Mutating a minibinder against a Rhodopseudomonas MaoC-like dehydratase

Target sequence: MTLLTFEDFPPGHFGHFGPRRVTREEITAFAAEFDPQPMHLDERAAASSMLKGLSGSGWHLCSIMMRMMYDGYIKNTASLGSPGVNEMRWMAPFRPGDDLTIDVEVVEARVSNSRPDTGIVTFKCYVRNGRGQMLCEMVSPIIIRRREAVANESN

Starting binder: DDFDDDDDGWTTRTYTFRFRDADGDDEFVATLTLAYRKNDDGNDEYKMSFQVRNADDGDDDFFWWPFFDFFMQNIRRFSDLFFDFFNDVASS

Computed backbone of the complex, before any changes:
């Protein structure tokens, strides 16, 4: 089993993942528990809202993006976590029935000055629906161990 | 209003949270920034950033942090803050 390490993430296009179908049921379930705004729960209320129809919570989209990154590559990466999200930008709502895809780009990769056995890789993730419409983009750093550090620990 | 405008026309609101880990050894500072603008095409855009740092440790490059657990445990609070921000910018 080959675990991805810092050296596997040079700047540039990294990967494309999905599709991930979103359902009305998951949209309303997430909203009912975590973000119970009427535009995410009720068709009638949503139709008269600024979003102009039933749509998923922006926080739900963030969670879906993180899961798609995890399933795509993070699960097989020597990750030590992340200090957060540098920026997430929502440009359009996602809707029941959308087939979400992500494109992942490495924006920057640098060895940590204070912890030279690790690197910091900044990913930019773009989310599109099945029609190719850009819904969201997220920039976030992930702290990833270098190959030498992983190899030494295994022994 | 306590909004910040930047060079690209973003209206911004920032929230700061201070907390300690379960052992009480480290203090963390989380910053949530929400922003809104109407872009050049006349469309609404929303932006968020969420950053966590160790307040007690000068080494900001490396720390273990249960970011996902903290984020999900507080997601209702973040949703309330976003909803308040959304209504404030829609009202102005």
């Amino acid at each position: 089993m080959t675990l991805l390490t810092f050296e596997d993430f040079p700047p540039g296009h990294f990967g494309h993942f999905g599709p991930r179908r979103v359902t009305r049921e998951e949209i309303t379930a997430f909203a009912a528990e975590f973000d119970p705004q009427p535009m995410h729960l009720d068709e009638r209320a949503a139709a008269s809202s600024m979003l102009k129809g039933l749509s998923g919570s922006g926080w739900h989209l963030c969670s879906i993006m993180m899961r798609m990154m995890y399933d795509g590559y993070i699960k097989n990466t020597a990750s030590l976590g992340s200090p957060g999200v540098n920026e997430m930008r929502w440009m359009a709502p996602f809707r029941p029935g959308d087939d979400l895809t992500i494109d992942v780009e490495v924006v920057e990769a640098r060895v940590s000055n204070s912890r030279p056995d690790t690197g910091i890789v900044t990913f930019k993730c773009y989310v599109r629906n099945g029609r190719g419409q850009m819904l969201c983009e997220m920039v976030s750093p992930i702290i990833i161990r270098r190959r030498e550090a992983v190899a030494n620990e295994s022994n | 209003d306590d909004f910040d405008d930047d060079d690209d026309g973003w209206t911004t609101r920032t929230y700061t949270f201070r907390f300690r880990d379960a052992d009480g050894d480290d203090e963390f500072v989380a910053t949530l920034t929400l922003a809104y603008r109407k872009n050049d095409d006349g469309n609404d855009e929303y932006k968020m950033s969420f950053q966590v740092r160790n307040a007690d440790d000068g080494d900001d490059d490396f720390f273990w942090w249960p970011f996902f657990d903290f984020f999900m445990q507080n997601i209702r609070r973040f949703s309330d803050l976003f909803f308040d921000f959304f209504n404030d910018v829609a009202s102005s």

At the starting site, the binder's fourth strand paired with the target strand from Gly84 to Trp90. The binder's helix lay against target Phe34, Trp59 and Met66, and a binder loop reached target Arg110 to Arg115. All structures and effects here came from prediction, and none was confirmed by experiment. Each mutant of the binder was compared with the incumbent, the best design up to that point.

The first mutant changed tyrosine 46 to phenylalanine, methionine 72 to leucine and phenylalanine 82 to histidine. Computed binding stayed about level. Position 46 kept its backbone bond to target Trp90 and added target Met50, while Leu72 lost target Phe34. His82 hydrogen-bonded to target Trp59 as binder Ser79 stopped doing so. Gains and losses may have cancelled, and the start remained the incumbent.

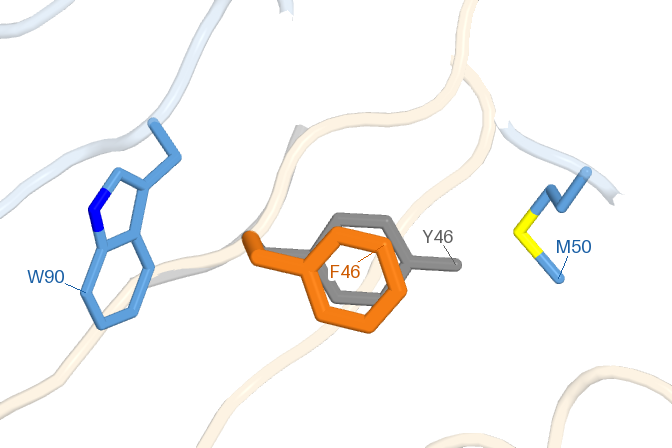
Tyrosine 46 to phenylalanine near target Met50 and Trp90, with the old side chain gray, the new one orange and target residues blue. Each close-up shows one of several predicted models, with close polar atoms joined by dashes; the text goes by what most predictions agree on, which may be fewer bonds.

Mutating methionine 48 to asparagine, aspartate 61 to methionine and alanine 90 to glutamate was computed to be unfavorable. No reliable pose emerged. Met48 had rested against target Trp59, Met88 and Trp90, nonpolar company ill suited to an amide, and methionine could not reproduce Asp61's salt bridge to target Arg110.

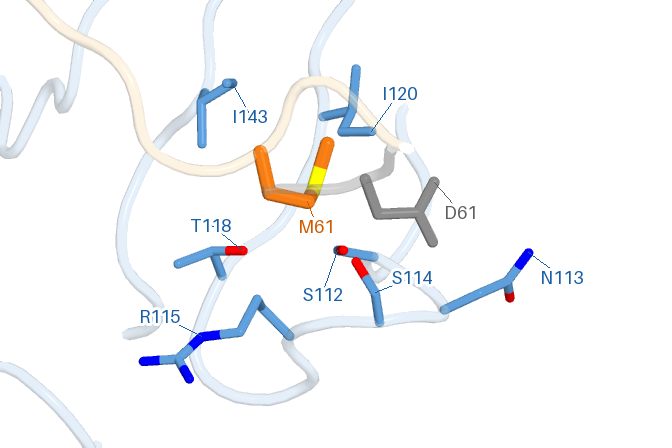
Aspartate 61 to methionine beside target Ser112 to Arg115.

With arginine 37 to lysine, tyrosine 46 to phenylalanine and phenylalanine 83 to proline, computed binding went down. The binder's placement became uncertain. Lysine retained the positive charge that had sat near target Arg89. Proline removed the ring touching target Gln37 and may have distorted the binder's helix.

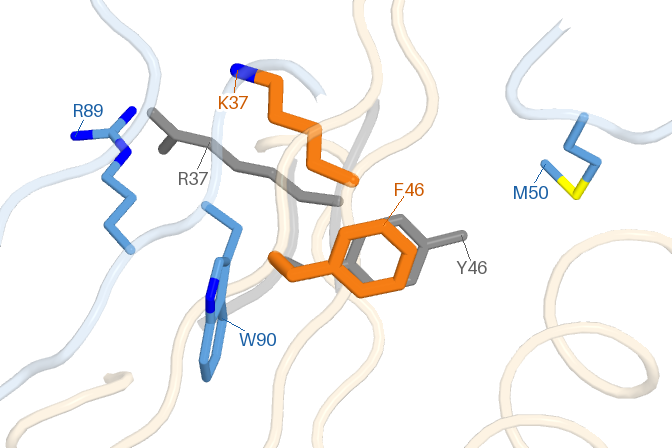
Tyrosine 46 to phenylalanine and arginine 37 to lysine, with target Met50, Arg89 and Trp90.

The mutant carrying phenylalanine 71 to leucine, arginine 76 to leucine and phenylalanine 83 to tryptophan was less likely to bind, by the model. It had no dependable pose. Arg76 had hydrogen-bonded to the backbone of target Glu33, which a leucine side chain cannot do, but altered packing against target Trp59 or Gln37 could also have contributed.

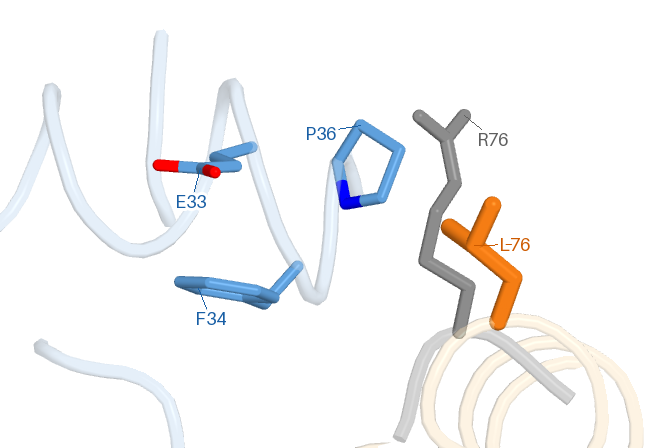
Arginine 76 to leucine near target Glu33, Phe34 and Pro36.

Lysine 47 to histidine, phenylalanine 71 to glutamine and serine 79 to tryptophan left computed binding essentially unchanged, and the incumbent stood. His47 still touched target Glu87, without the salt bridge. Gln71 left target Trp59, while Trp79 lay against it, perhaps compensating. The pose shifted, moving binder Phe50's backbone bond from target Val85 to Asn86.

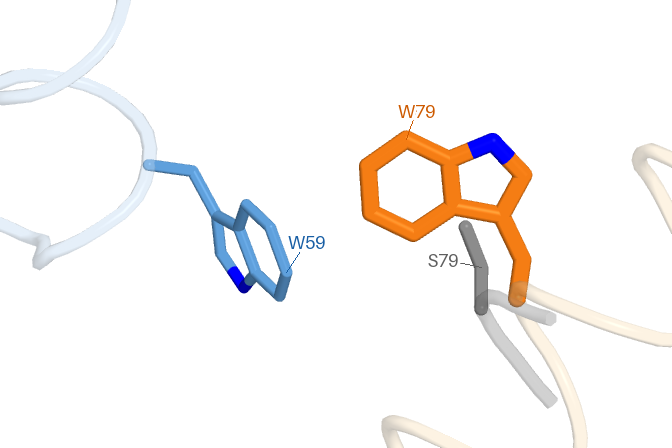
Serine 79 to tryptophan beside target Trp59, with the old binder overlaid on the new pose.

Computed binding fell with tyrosine 46 to phenylalanine, aspartate 59 to leucine and serine 79 to lysine. The model could not place this mutant with confidence. Leucine could not keep Asp59's hydrogen bond to target Ser114, and lysine may have been too long where serine had bonded to target Trp59 and the Phe34 backbone.

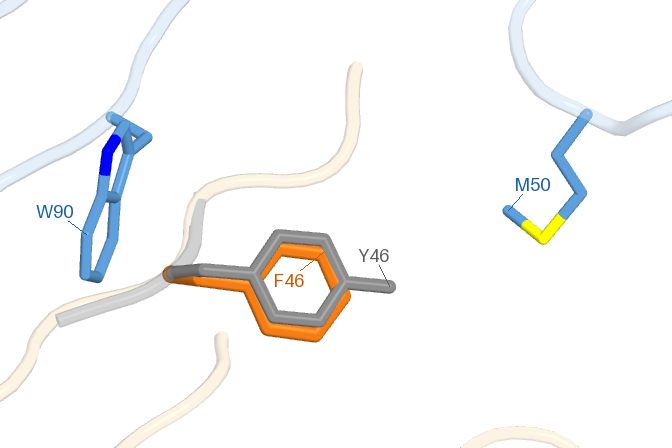
Tyrosine 46 to phenylalanine with target Met50 and Trp90.

Serine 49 to tyrosine, phenylalanine 63 to tyrosine and phenylalanine 83 to asparagine were together computed to be unfavorable. Ser49 had only grazed the target strand, while Phe63 had met target Pro83 and Phe83 had met target Gln37. Without a trustworthy new pose, the contacts could not explain the decline.

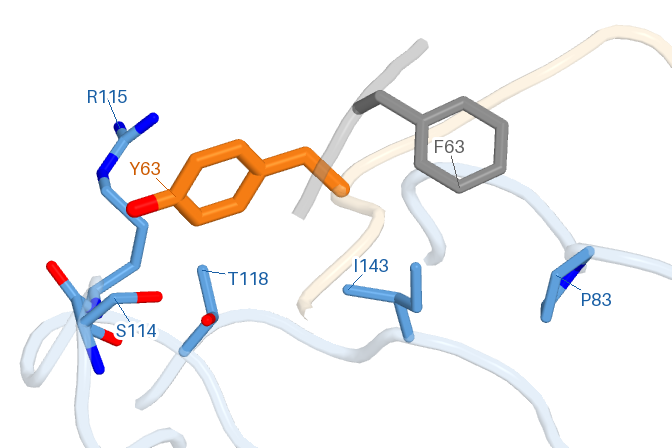
Phenylalanine 63 to tyrosine, overlaid on the earlier pose near target Pro83, Arg115 and Ile143.

Changing phenylalanine 71 to valine, isoleucine 75 to phenylalanine and phenylalanine 83 to isoleucine made the binder less likely to bind, by the model. These helix positions had covered target Phe34, Gln37 and Trp59, and none now held a steady contact. The pose moved and binder Lys47 lost its salt bridge, suggesting that the reshaped helix fitted poorly despite staying hydrophobic.

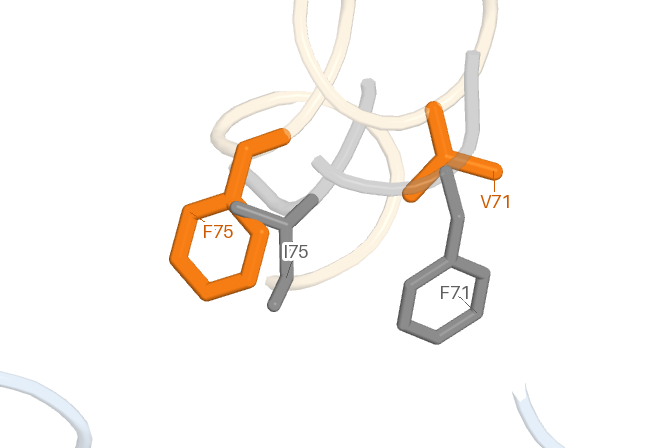
Isoleucine 75 to phenylalanine and phenylalanine 71 to valine, with the old binder overlaid on the new pose and no target residue near enough to draw.

With phenylalanine 62 to asparagine and tryptophan 64 to alanine, computed binding went up. Asn62 kept the contact with target Arg115, added Ser112 and hydrogen-bonded to Thr118. Trp64 had found no steady partner, whereas Ala64 settled against target Leu80 and Ile143. Binder Trp65 gained a backbone bond to target Ser82, so the smaller side chains probably let the loop sit closer. This mutant became the incumbent.

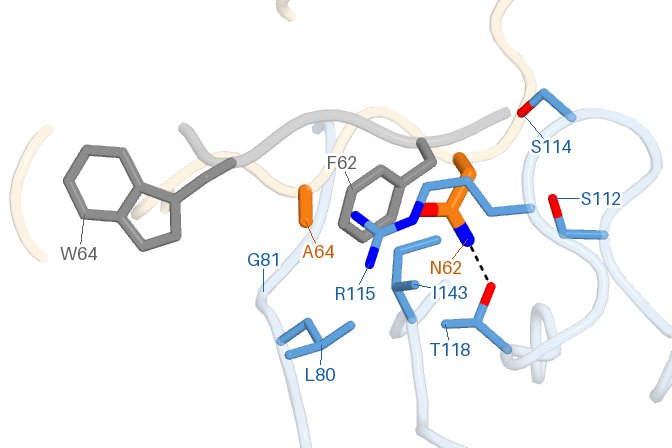
Phenylalanine 62 to asparagine and tryptophan 64 to alanine among target Leu80, Ser112, Arg115, Thr118 and Ile143.

Aspartate 44 to histidine, serine 49 to glutamine and tryptophan 65 to tyrosine lowered computed binding. His44 and Gln49 picked up target Met50 and Asn86, respectively. However, position 65 lost its backbone bond to target Ser82, and binder Asp61 lost hydrogen bonds to target Ser112 and the Ser114 backbone. A loosened loop may have outweighed the new packing.

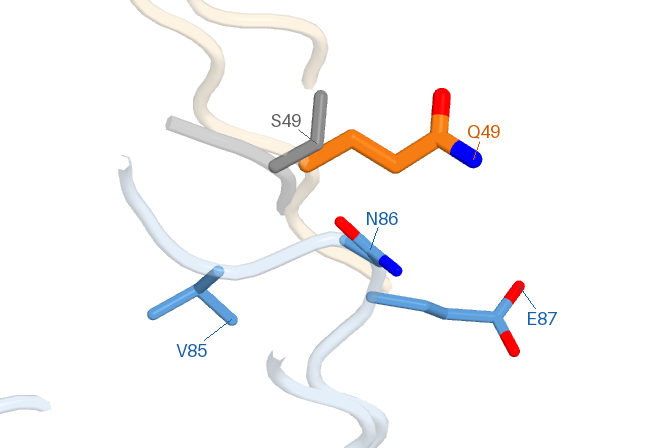
Serine 49 to glutamine along target Val85, Asn86 and Glu87.

Tyrosine 46 to lysine, phenylalanine 50 to tyrosine and aspartate 61 to leucine gave a mutant less likely to bind, by the model. Tyr50 kept the backbone pairing with target Val85, but Lys46 lost that with target Trp90. Leu61 touched target Ile120 and Ile143, apparently a poor exchange for the salt bridge to Arg110 and hydrogen bonds along Ser112 to Ser114.

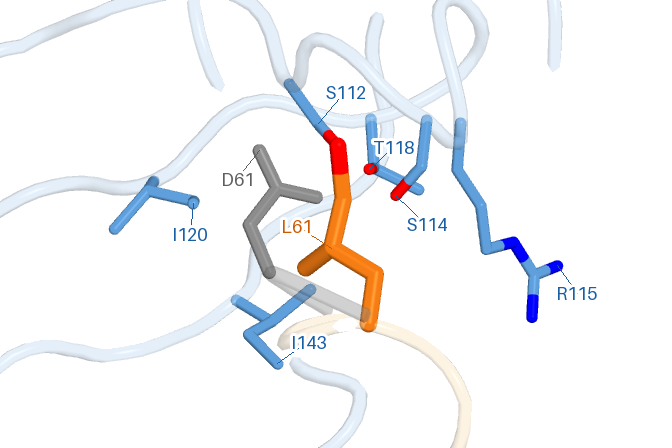
Aspartate 61 to leucine near target Ser112, Ser114, Ile120 and Ile143, with the old binder overlaid on the new pose.

Methionine 48 to phenylalanine, phenylalanine 50 to tryptophan and phenylalanine 78 to methionine were computed to be favorable. Phe48 retained target Trp59, Val85, Met88 and Trp90 and also reached Cys62, suggesting that a ring filled this hydrophobic pocket better. Trp50 and Met78 preserved their predecessors' contacts with target Val85 and Trp59, respectively. All three mutations passed into the new incumbent.

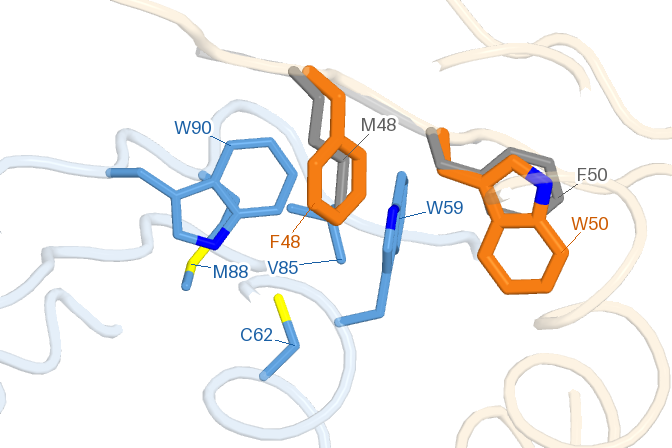
Methionine 48 to phenylalanine and phenylalanine 50 to tryptophan, with target Trp59, Cys62, Val85, Met88 and Trp90.

After aspartate 44 to glutamate and serine 79 to methionine, computed binding dropped sharply. No convincing pose remained. Asp44 had scarcely reached the target, whereas Ser79 had hydrogen-bonded to target Asp35 and the Phe34 backbone. Losing that hydroxyl seemed the likelier cause, although tryptophan had been tolerated there in an earlier, shifted pose.

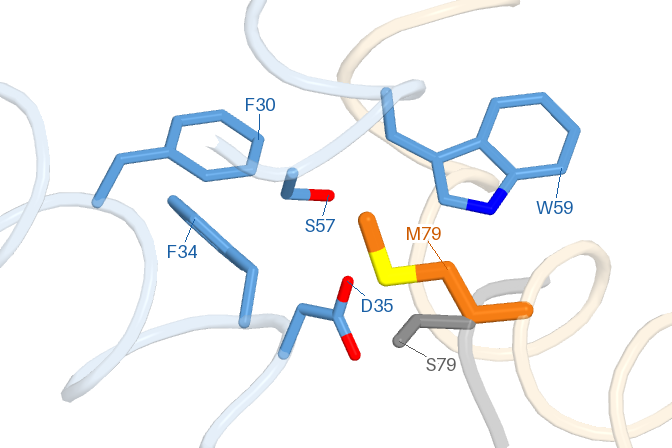
Serine 79 to methionine near target Phe34, Asp35 and Trp59.

The mutant with glutamine 51 to asparagine, phenylalanine 70 to leucine and serine 79 to valine was much less likely to bind, by the model. The shorter Asn51 lost the hydrogen bonds to target Asn86 and the Val85 backbone. Val79 touched target Asp35 and Trp59 without serine's hydrogen bonds, and position 70 still had no steady contact. Either polar loss could have mattered.

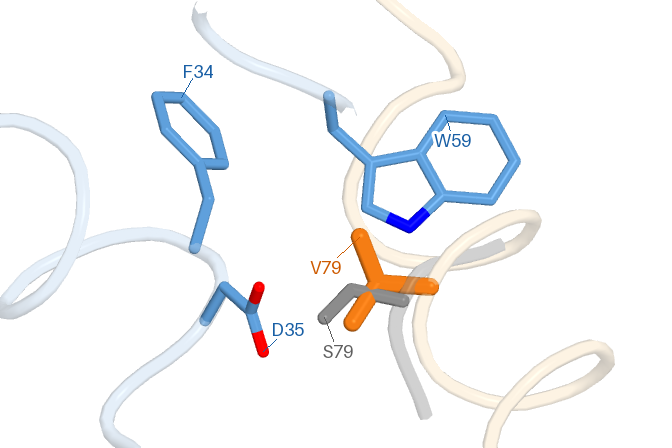
Serine 79 to valine with target Phe34, Asp35 and Trp59.

Lysine 47 to glutamate with phenylalanine 48 to leucine was computed to be strongly unfavorable. The pose could not be established. The charge reversal replaced a salt bridge to target Glu87 with probable repulsion, despite removing a like charge near target Arg89. Leucine may also have underfilled the pocket that Phe48 had occupied.

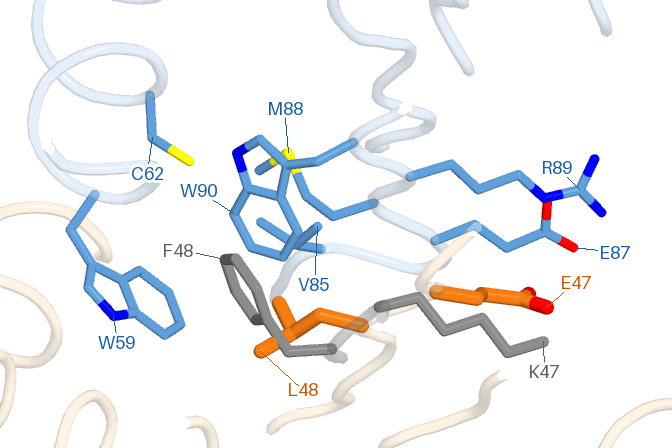
Phenylalanine 48 to leucine and lysine 47 to glutamate, with target Trp59, Cys62, Glu87, Met88 and Arg89.

Aspartate 60 to proline, phenylalanine 63 to glutamine and isoleucine 75 to leucine raised computed binding. Gln63 lay against target Pro83, which Phe63 had only brushed in the incumbent, and Leu75 kept target Phe30, Phe34 and Trp59. Pro60 made no steady contact but may have stiffened the loop, where binder Asp59 regained its hydrogen bond to target Ser114. These mutations were kept.

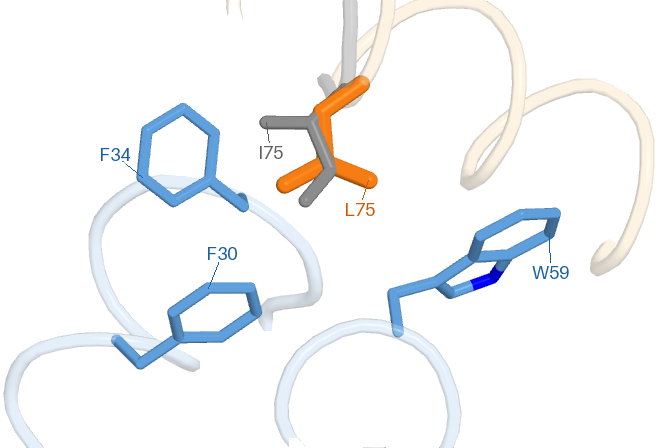
Isoleucine 75 to leucine against target Phe30, Phe34 and Trp59.

That mutant was the best overall, with a confidently modelled interface and far better predicted binding than the start. It carried Phe48, Trp50, Pro60, Asn62, Gln63, Ala64, Leu75 and Met78.

Final binder: DDFDDDDDGWTTRTYTFRFRDADGDDEFVATLTLAYRKNDDGNDEYKFSWQVRNADDGDPDNQAWPFFDFFMQNLRRMSDLFFDFFNDVASS

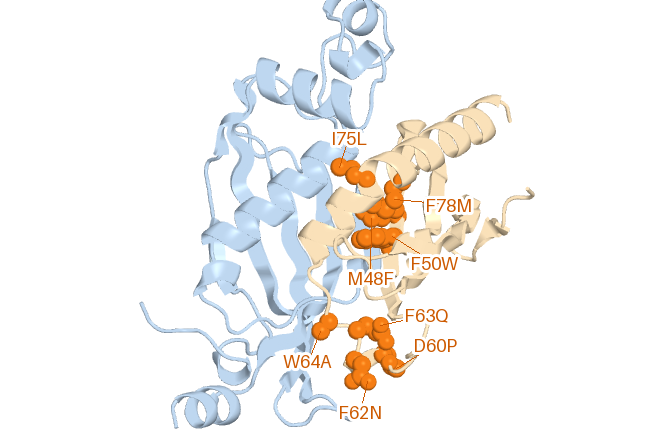
The final complex, with the target pale blue, the binder pale orange and side chains differing from the start as orange spheres.

Because mutations came in groups, preferences at single positions remained inferences. The predictions favored a binder strand paired with the target from Pro83 to Trp90, with an aromatic at 48 in the pocket beside target Trp59 and Met88, Lys47 facing target Glu87, and Gln51 long enough to reach target Asn86. In the binder loop they favored Asp61 against target Arg110, polar residues at 62 and 63, and a small residue at 64. On the helix they favored hydrophobic side chains at 71, 75 and 78 over target Trp59, Arg76 and Ser79 bonding to target Glu33 to Asp35, and Phe83 against target Gln37.

The changes to avoid, by the model, were those found only in poorer mutants: hydrophobic replacements for Asp61, asparagine or leucine at 48, an acid at 47, a shorter amide at 51, lysine, methionine or valine at 79, and every replacement tried for Phe83.